The target is a carrier domain of enniatin synthetase from the fungus Fusarium oxysporum, and the binder is an antibody Fv.

Target sequence: APRTEVEKMLCEEFAAGLGVPVGITDNFFDLGGHSLMATKLAVRIGRRLDTAITVKDIFDYPVLFQLAKKLESSH

Starting antibody: VH: QVQLVQSGAEVKKPGASVKVSCKAFGYTFIKAEIHWVRQAPGQGLEWVGWIFPYNGVTRYAQKFQGRVTMTRDTSISTAYMELSRLRSDDTAVYYCARYEFTPEETEISWGQGTMVTVSS VL: DIQMTQSPSSVSASVGDRVTIACQASQYIDDYLNWYQQRPGKAPQLLIYAADTLQSGVPSRFSGSGSGTDFTLTINSLQPEDFATYYCQQLRSSRFTFGGGTKLEIK

The predicted pose of the binder on its target:
């Protein structure tokens, strides 16, 4: 279960994008992620957090709690 | 100018394997998926799978699971598709294609195709 | 896997005609759909991405529409070079399936 506001937001956005329920230990690629979807998610997440997130970030941190930790440390 | 150059035609016997190469020019190889698509004579396009060269992640069509392996060598900007336990209905032209997505646009570039003939 | 059904499988038409090709997805794919043109002996070429966005260099007589599950490709005022086979492809799932194709033949 998500423990932070960023983790909650990521689970929501990834679930909407992937079309399946998403938890904080899930891997983007295992759930059917690919580069087009990553591109769309990076735009949506960047707007919501008002921060620069890239497709590279999603590929480097495909497990959601790790991506959340990376994004939280940028604050 | 983006260009994908594939290896030459292959003739194989049933039960053998084939490995087709796809060398990329004119773009950043690791930023785009490389897809493999085949077309049997007189038939439609059939998606085989993709590899993302950045991290080597692959996804294959269900019918090819266990028979296809996609790899890449980023030092020479080249992707490979190997198909094993060949049978006559694997006879087709095999294309590689670059699928690159940005927020602004989609860019798809195709190799020239590699004919693979499987006959006894 | 998401199945893509194209119709018709072939169509015979004359230069100057308006032609419409349909593509139906077995599941919701939003606008994650490409259209391709393929001439005999050649690799396919992207015509339209995101269901309705023309690729650079594609003539304006081509247009795409639809979202969700039902999509169309329209060619207005058919030209001699438009006689080819057309494919749709969904990009919603990680297994990027093609439609069966529509062969456009000169009458």
């Amino acid at each position: 279960a998500p423990r932070t506001e960023v983790e909650k937001m990521l689970c929501e956005e990834f679930a909407a994008g992937l079309g399946v329920p998403v938890g904080i230990t899930d891997n983007f690629f295992d759930l059917g992620g690919h580069s087009l979807m990553a591109t769309k998610l990076a735009v949506r997440i960047g707007r919501r957090l008002d921060t620069a997130i890239t497709v590279k970030d999603i590929f480097d941190y495909p497990v959601l709690f790790q991506l959340a930790k990376k994004l939280e440390s940028s604050h | 100018q983006v260009q994908l150059v594939q290896s030459g035609a292959e003739v194989k016997k049933p039960g053998a394997s084939v490995k087709v190469s796809c060398k990329a020019f004119g773009y950043t190889f690791i930023k785009a998926e490389i897809h493999w698509v085949r077309q049997a004579p007189g038939q439609g396009l059939e998606w085989v799978g993709w590899i993302f060269p950045y991290n080597g992640v692959t996804r294959y069509a269900q019918k090819f699971q266990g028979r296809v392996t996609m790899t890449r060598d980023t030092s020479i900007s080249t992707a490979y598709m190997e198909l094993s336990r060949l049978r006559s209905d694997d006879t087709a032209v095999y294309y590689c294609a670059r699928y690159e997505f940005t927020p602004e646009e989609t860019e798809i570039s195709w190799g020239q195709g590699t004919m693979v003939t499987v006959s006894s | 896997d998401i199945q893509m059904t194209q119709s018709p499988s072939s169509v015979s038409a004359s230069v100057g005609d308006r032609v419409t090709i349909a593509c139906q997805a077995s599941q919701y794919i939003d606008d994650y759909l490409n259209w391709y043109q393929q001439r005999p002996g050649k690799a396919p070429q992207l015509l339209i991405y995101a269901a309705d966005t023309l690729q650079s260099g594609v003539p304006s007589r081509f247009s795409g529409s639809g979202s969700g599950t039902d999509f169309t490709l329209t060619i207005n005022s058919l030209q001699p070079e438009d006689f080819a086979t057309y494919y749709c492809q969904q990009l919603r799932s990680s297994r990027f399936t093609f439609g069966g194709g529509t062969k456009l033949e000169i009458k």

The site centers on a loop, G32 to H34, and the helix that follows, with S35, L36, M37, T39, K40 and V43. Other helices contribute A16, G17, F29, K56, F59 and D60.

Antibody residues are marked HC (heavy chain) or LC (light chain) and numbered sequentially along each chain. Each round edits the current lead, the best design so far. All structures and outcomes come from computation, not experiment.

## Round 1: HC 33 and 103

What do HC E33S and HC P103R do together? They underperform in silico. Serine loses the glutamate's hydrogen bonds to the side chain and backbone of target S35, while arginine keeps the proline's contact with target V43 but not T39. Either loss could matter.

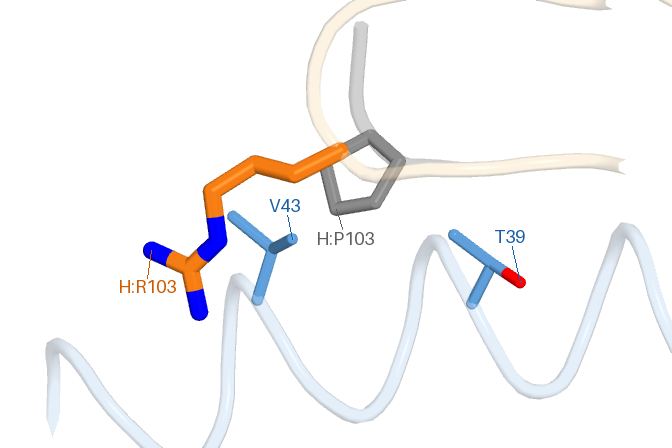
HC P103R beside target T39 and V43, with the old side chain gray, the new one orange and the target blue. Throughout, dashed lines are the polar contacts of just the one model drawn; only those that persist from model to model count as bonds in the text.

## Round 2: LC 92 and 96

How do LC R92N and LC F96S fare in CDR-L3? The modelled interface deteriorates sharply. The arginine hydrogen-bonds to the backbone of target G17, and both original residues engage target H34. The variant cannot be placed reliably, so its contacts are unknown.

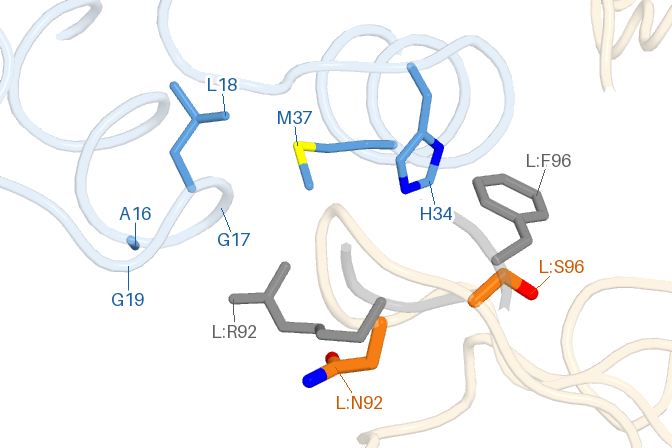
LC R92N and LC F96S near target G17, H34 and M37.

## Round 3: HC 57 and LC 91

What about HC V57W with LC L91N? The pair is predicted to be strongly deleterious, again with no dependable binding geometry. The original side chains rest against target F29 and L36, respectively. Tryptophan may crowd the first, or polar asparagine may suit the second poorly.

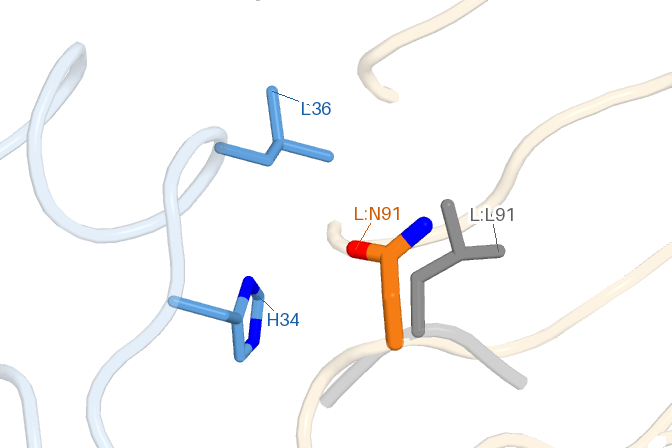
LC L91N with target H34 and L36.

## Round 4: HC 29

Does HC F29S make a difference? It is predicted to weaken binding. Neither residue keeps a steady contact with the target, so contacts offer no explanation. Perhaps the phenylalanine supports CDR-H1 from within.

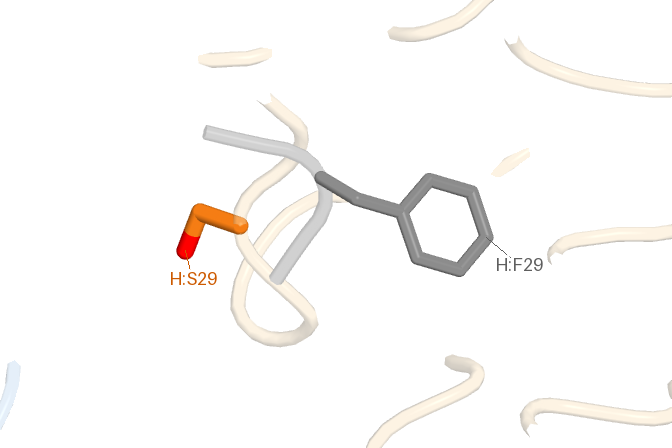
HC F29S, with no target residue close enough to draw.

## Round 5: HC 101

How does CDR-H3 take HC F101P? The variant underperforms badly in silico. Proline still touches target S35 and L36, and adds packing and a backbone hydrogen bond to T39. The cost may instead lie in losing the aromatic ring or constraining the loop.

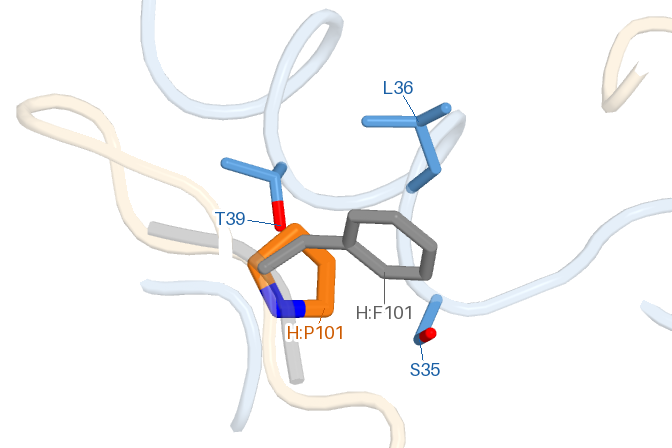
HC F101P beside target S35, L36 and T39.

## Round 6: HC 52 and 101

What happens with HC F52M and HC F101V? The antibody is predicted to bind more weakly. Methionine preserves the contact with target F59, while valine keeps target L36 and trades S35 for T39. Both edits remove a ring, and their effects cannot be separated.

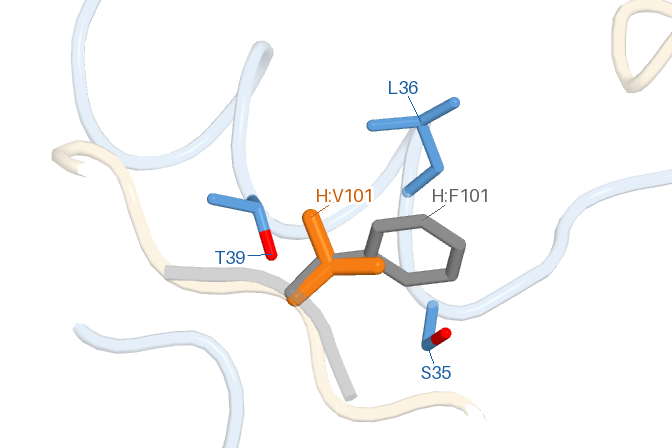
HC F101V with target S35, L36 and T39.

## Round 7: HC 52

And HC F52I on its own? The modelled interface improves, making this the current lead. Where phenylalanine meets only target F59, isoleucine reaches both F29 and F59. A compact, branched side chain in CDR-H2 seems to fit this aromatic pair better.

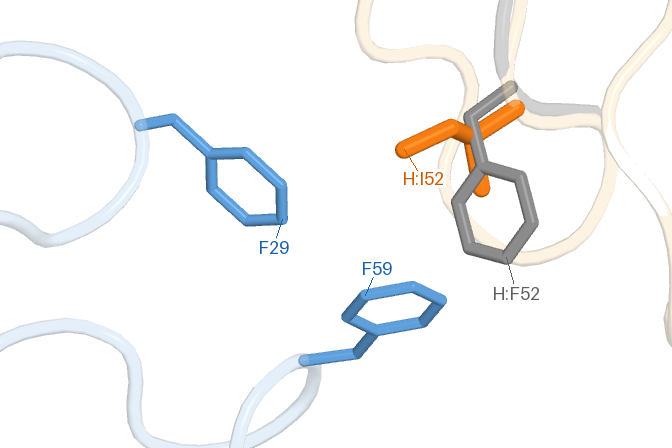
HC F52I beside target F29 and F59.

## Round 8: LC 32 and 92

What comes of LC Y32W with LC R92K? The pair is predicted to be neutral and is not kept. Tryptophan adds target H34 and M37 to the tyrosine's contacts with L36 and K40, while lysine loses the hydrogen bond to target G17. A gain and a loss may cancel, or both may be small.

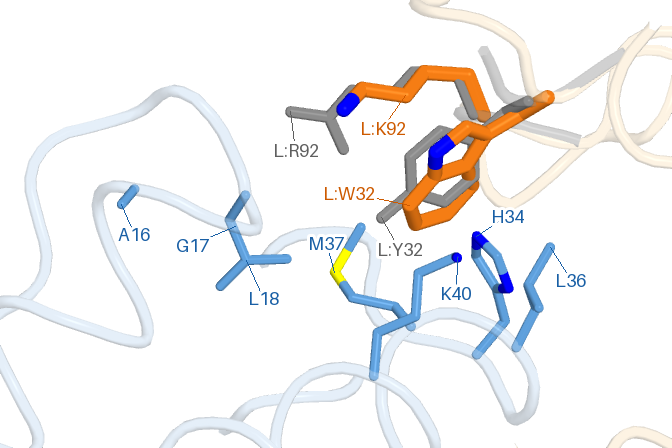
LC Y32W and LC R92K among target G17, H34, L36, M37 and K40.

## Round 9: HC 33

What does HC E33A do in CDR-H1? It is predicted to be strongly deleterious. Alanine's methyl group cannot replace the glutamate's hydrogen bonds to target S35 and hardly reaches that residue, a plausible cost in this design.

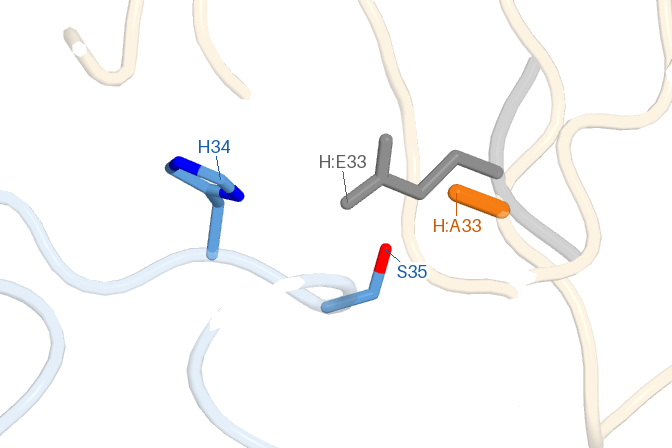
HC E33A near target H34 and S35.

## Round 10: HC 31 and 55

How do HC K31L and HC N55I perform? They outperform the current lead in silico, and both are carried forward. Isoleucine settles against target F29 and F59, which asparagine only grazes. Leucine brushes target F59, where lysine has no steady contact. Better coverage of the hydrophobic patch is a likely reason, though neither edit is tested alone.

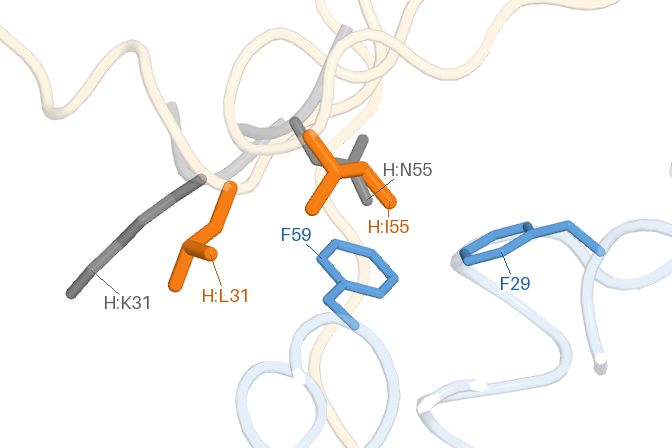
HC K31L and HC N55I with target F29 and F59.

## Round 11: HC 101 and LC 92

What follows from HC F101W and LC R92F? The modelled interface deteriorates greatly. Tryptophan lies against target T39 but lacks the backbone hydrogen bond that HC F101 makes to it in the current lead. HC P103 also loses its contact there, hinting at crowding. On the light chain, the hydrogen bond to target G17 disappears.

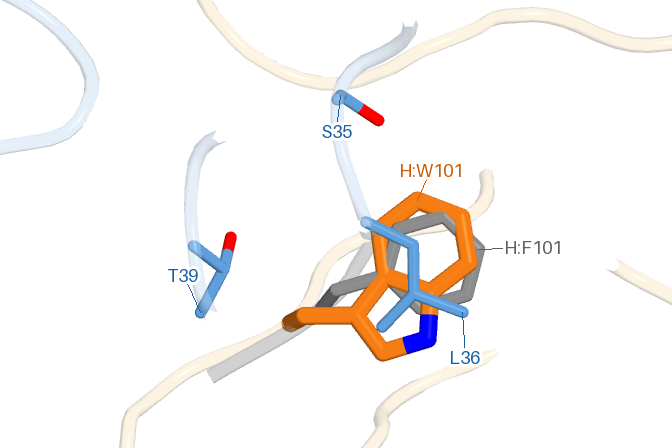
HC F101W beside target S35, L36 and T39.

## Round 12: HC 33

What does HC E33A do in the current lead? This time it is predicted to be neutral, and the glutamate stays. The same hydrogen bonds to target S35 vanish as in round 9, so these contacts do not explain the difference. The round 10 edits may make the interface less dependent on them.

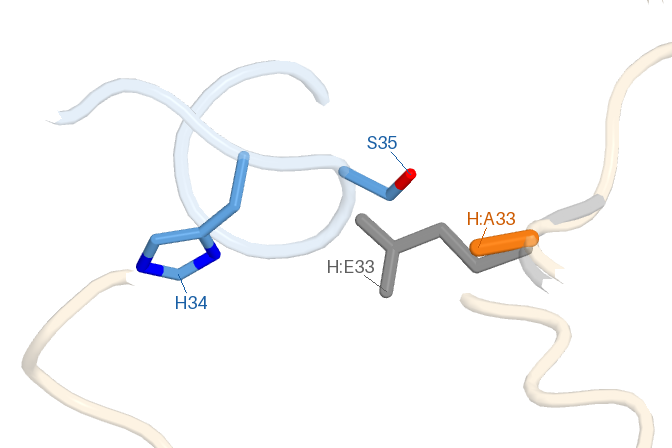
HC E33A with target H34 and S35.

## Round 13: LC 91

How does LC L91M compare? It underperforms in silico. Methionine retains the leucine's contacts with target H34 and L36, but neighboring LC R92 loses its backbone hydrogen bond to that histidine. This suggests a shift in the loop, which a new contact between LC S94 and target H34 does not offset.

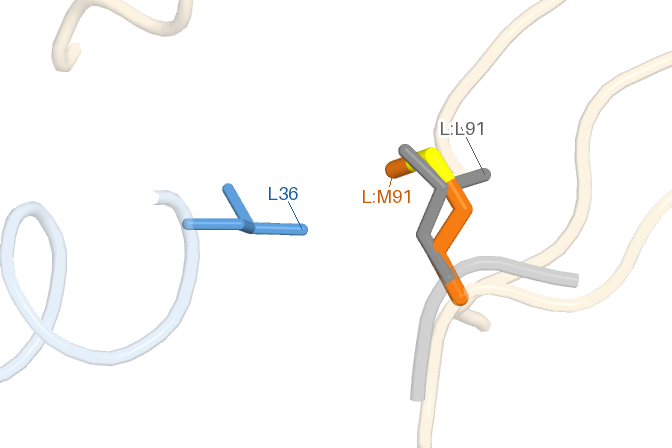
LC L91M beside target L36.

## Round 14: HC 101 and 102

What is the effect of HC F101G with HC T102Q? Predicted binding is much weaker. Glycine keeps the backbone hydrogen bond to target T39 but has no side chain to cover S35 and L36. Glutamine, like threonine, only skims target T39, so the missing ring is the likelier cause.

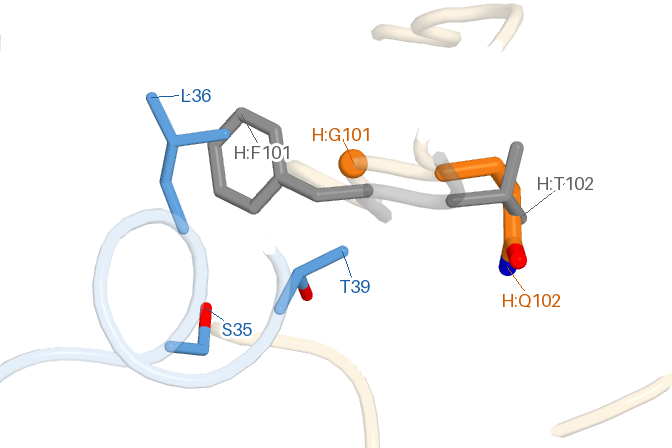
HC F101G and HC T102Q near target S35, L36 and T39.

## Round 15: HC 101 and LC 96

Where do HC F101L and LC F96Y lead? Together they are predicted to be deleterious. Leucine holds on to target L36 but loses S35, while tyrosine keeps the ring's contact with target H34 and adds a hydrogen bond. An extra hydrogen bond does not guarantee a better design.

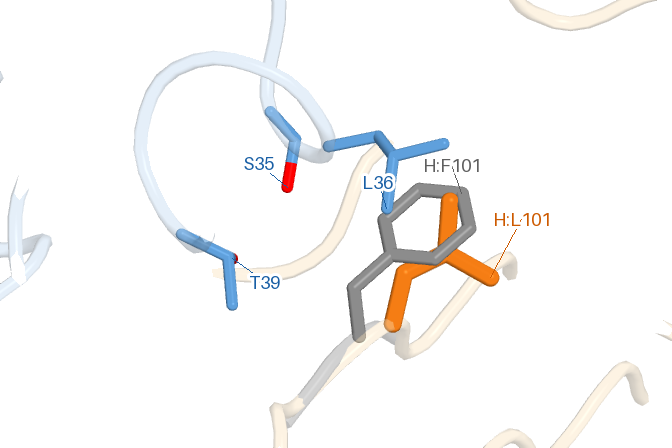
HC F101L with target S35, L36 and T39.

## Round 16: HC 52 and 101

What about HC I52T with HC F101R? The variant underperforms severely in silico, and its position on the target is uncertain. Both edits put polar groups where the current lead covers hydrophobic target residues (F29, F59 and L36), a likely mismatch.

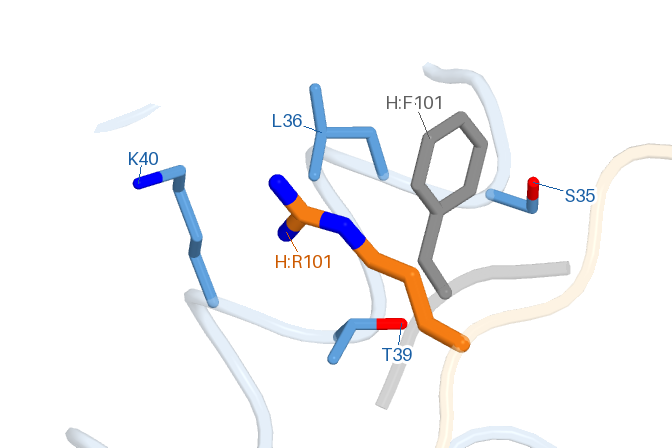
HC F101R laid onto the earlier design's pose, near target S35, L36, T39 and K40.

## Round 17: HC 104 and LC 92

Do HC E104D and LC R92K change the picture? They are predicted to be neutral and are not kept. Neither acidic residue has a steady target contact. Lysine again loses target G17 while keeping its backbone bond to target H34, suggesting that the G17 bond is dispensable here.

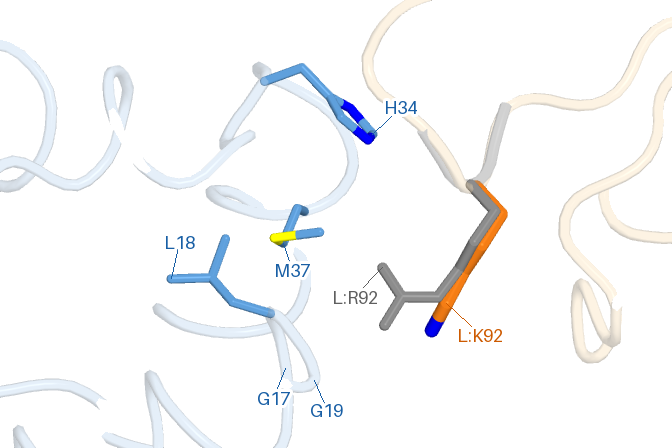
LC R92K near target G17, H34 and M37.

## Round 18: HC 33 and LC 32

How do HC E33D and LC Y32W fare together? They are predicted to be beneficial, and both are kept. The shorter aspartate still hydrogen-bonds to target S35, though no longer to its backbone. In CDR-L1, tryptophan's larger ring again extends from target L36 and K40 to H34 and M37. That coverage may help, but round 8 shows no net gain with it, so the credit belongs to the pair.

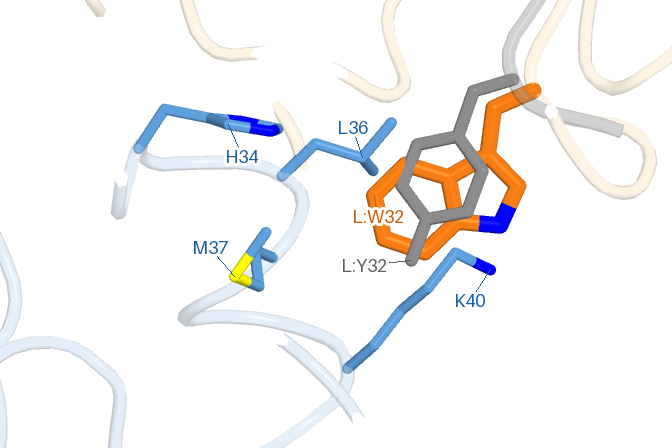
LC Y32W against target H34, L36, M37 and K40.

## What this target wants

The best design carries HC K31L, E33D, F52I and N55I with LC Y32W, and it far outperforms the starting antibody in silico.

Final antibody: VH: QVQLVQSGAEVKKPGASVKVSCKAFGYTFILADIHWVRQAPGQGLEWVGWIIPYIGVTRYAQKFQGRVTMTRDTSISTAYMELSRLRSDDTAVYYCARYEFTPEETEISWGQGTMVTVSS VL: DIQMTQSPSSVSASVGDRVTIACQASQYIDDWLNWYQQRPGKAPQLLIYAADTLQSGVPSRFSGSGSGTDFTLTINSLQPEDFATYYCQQLRSSRFTFGGGTKLEIK

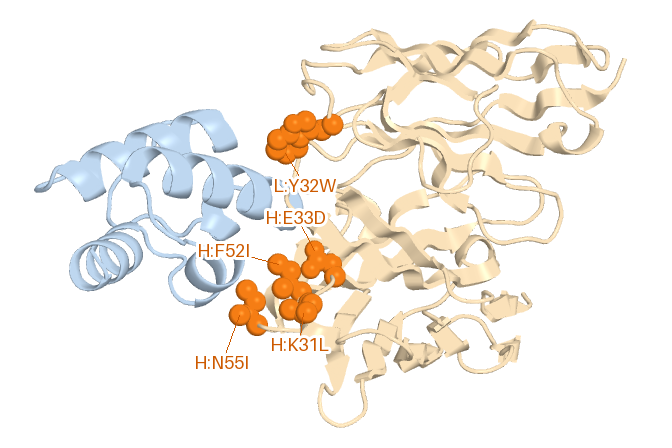
The final complex, with the target pale blue, the antibody pale orange and side chains that differ from the start as orange spheres.

The predictions favor branched hydrophobic side chains over target F29 and F59: isoleucine at HC 52 and, on the evidence of a paired edit, at HC 55. Around them, HC V57 and HC R59 meet target F29, while the untested HC Y54 hydrogen-bonds to target K56 and D60.

Along the helix bearing target S35 and L36, they favor phenylalanine at HC 101. Every variant replacing it does worse, although only proline is tried alone. The best model also has HC P103 against target T39 and V43, a broad aromatic at LC 32 and a short hydrogen-bond acceptor at HC 33, a position whose importance depends on the rest of the design.

Around target H34, the predictions favor keeping LC L91 and LC F96, alongside the untested HC W50, with arginine or lysine at LC 92. They disfavor variants that put polar side chains on hydrophobic contacts or tryptophan at HC 57 or 101. They also warn against treating a residue like HC F29 as expendable just because it has no steady contact with the target.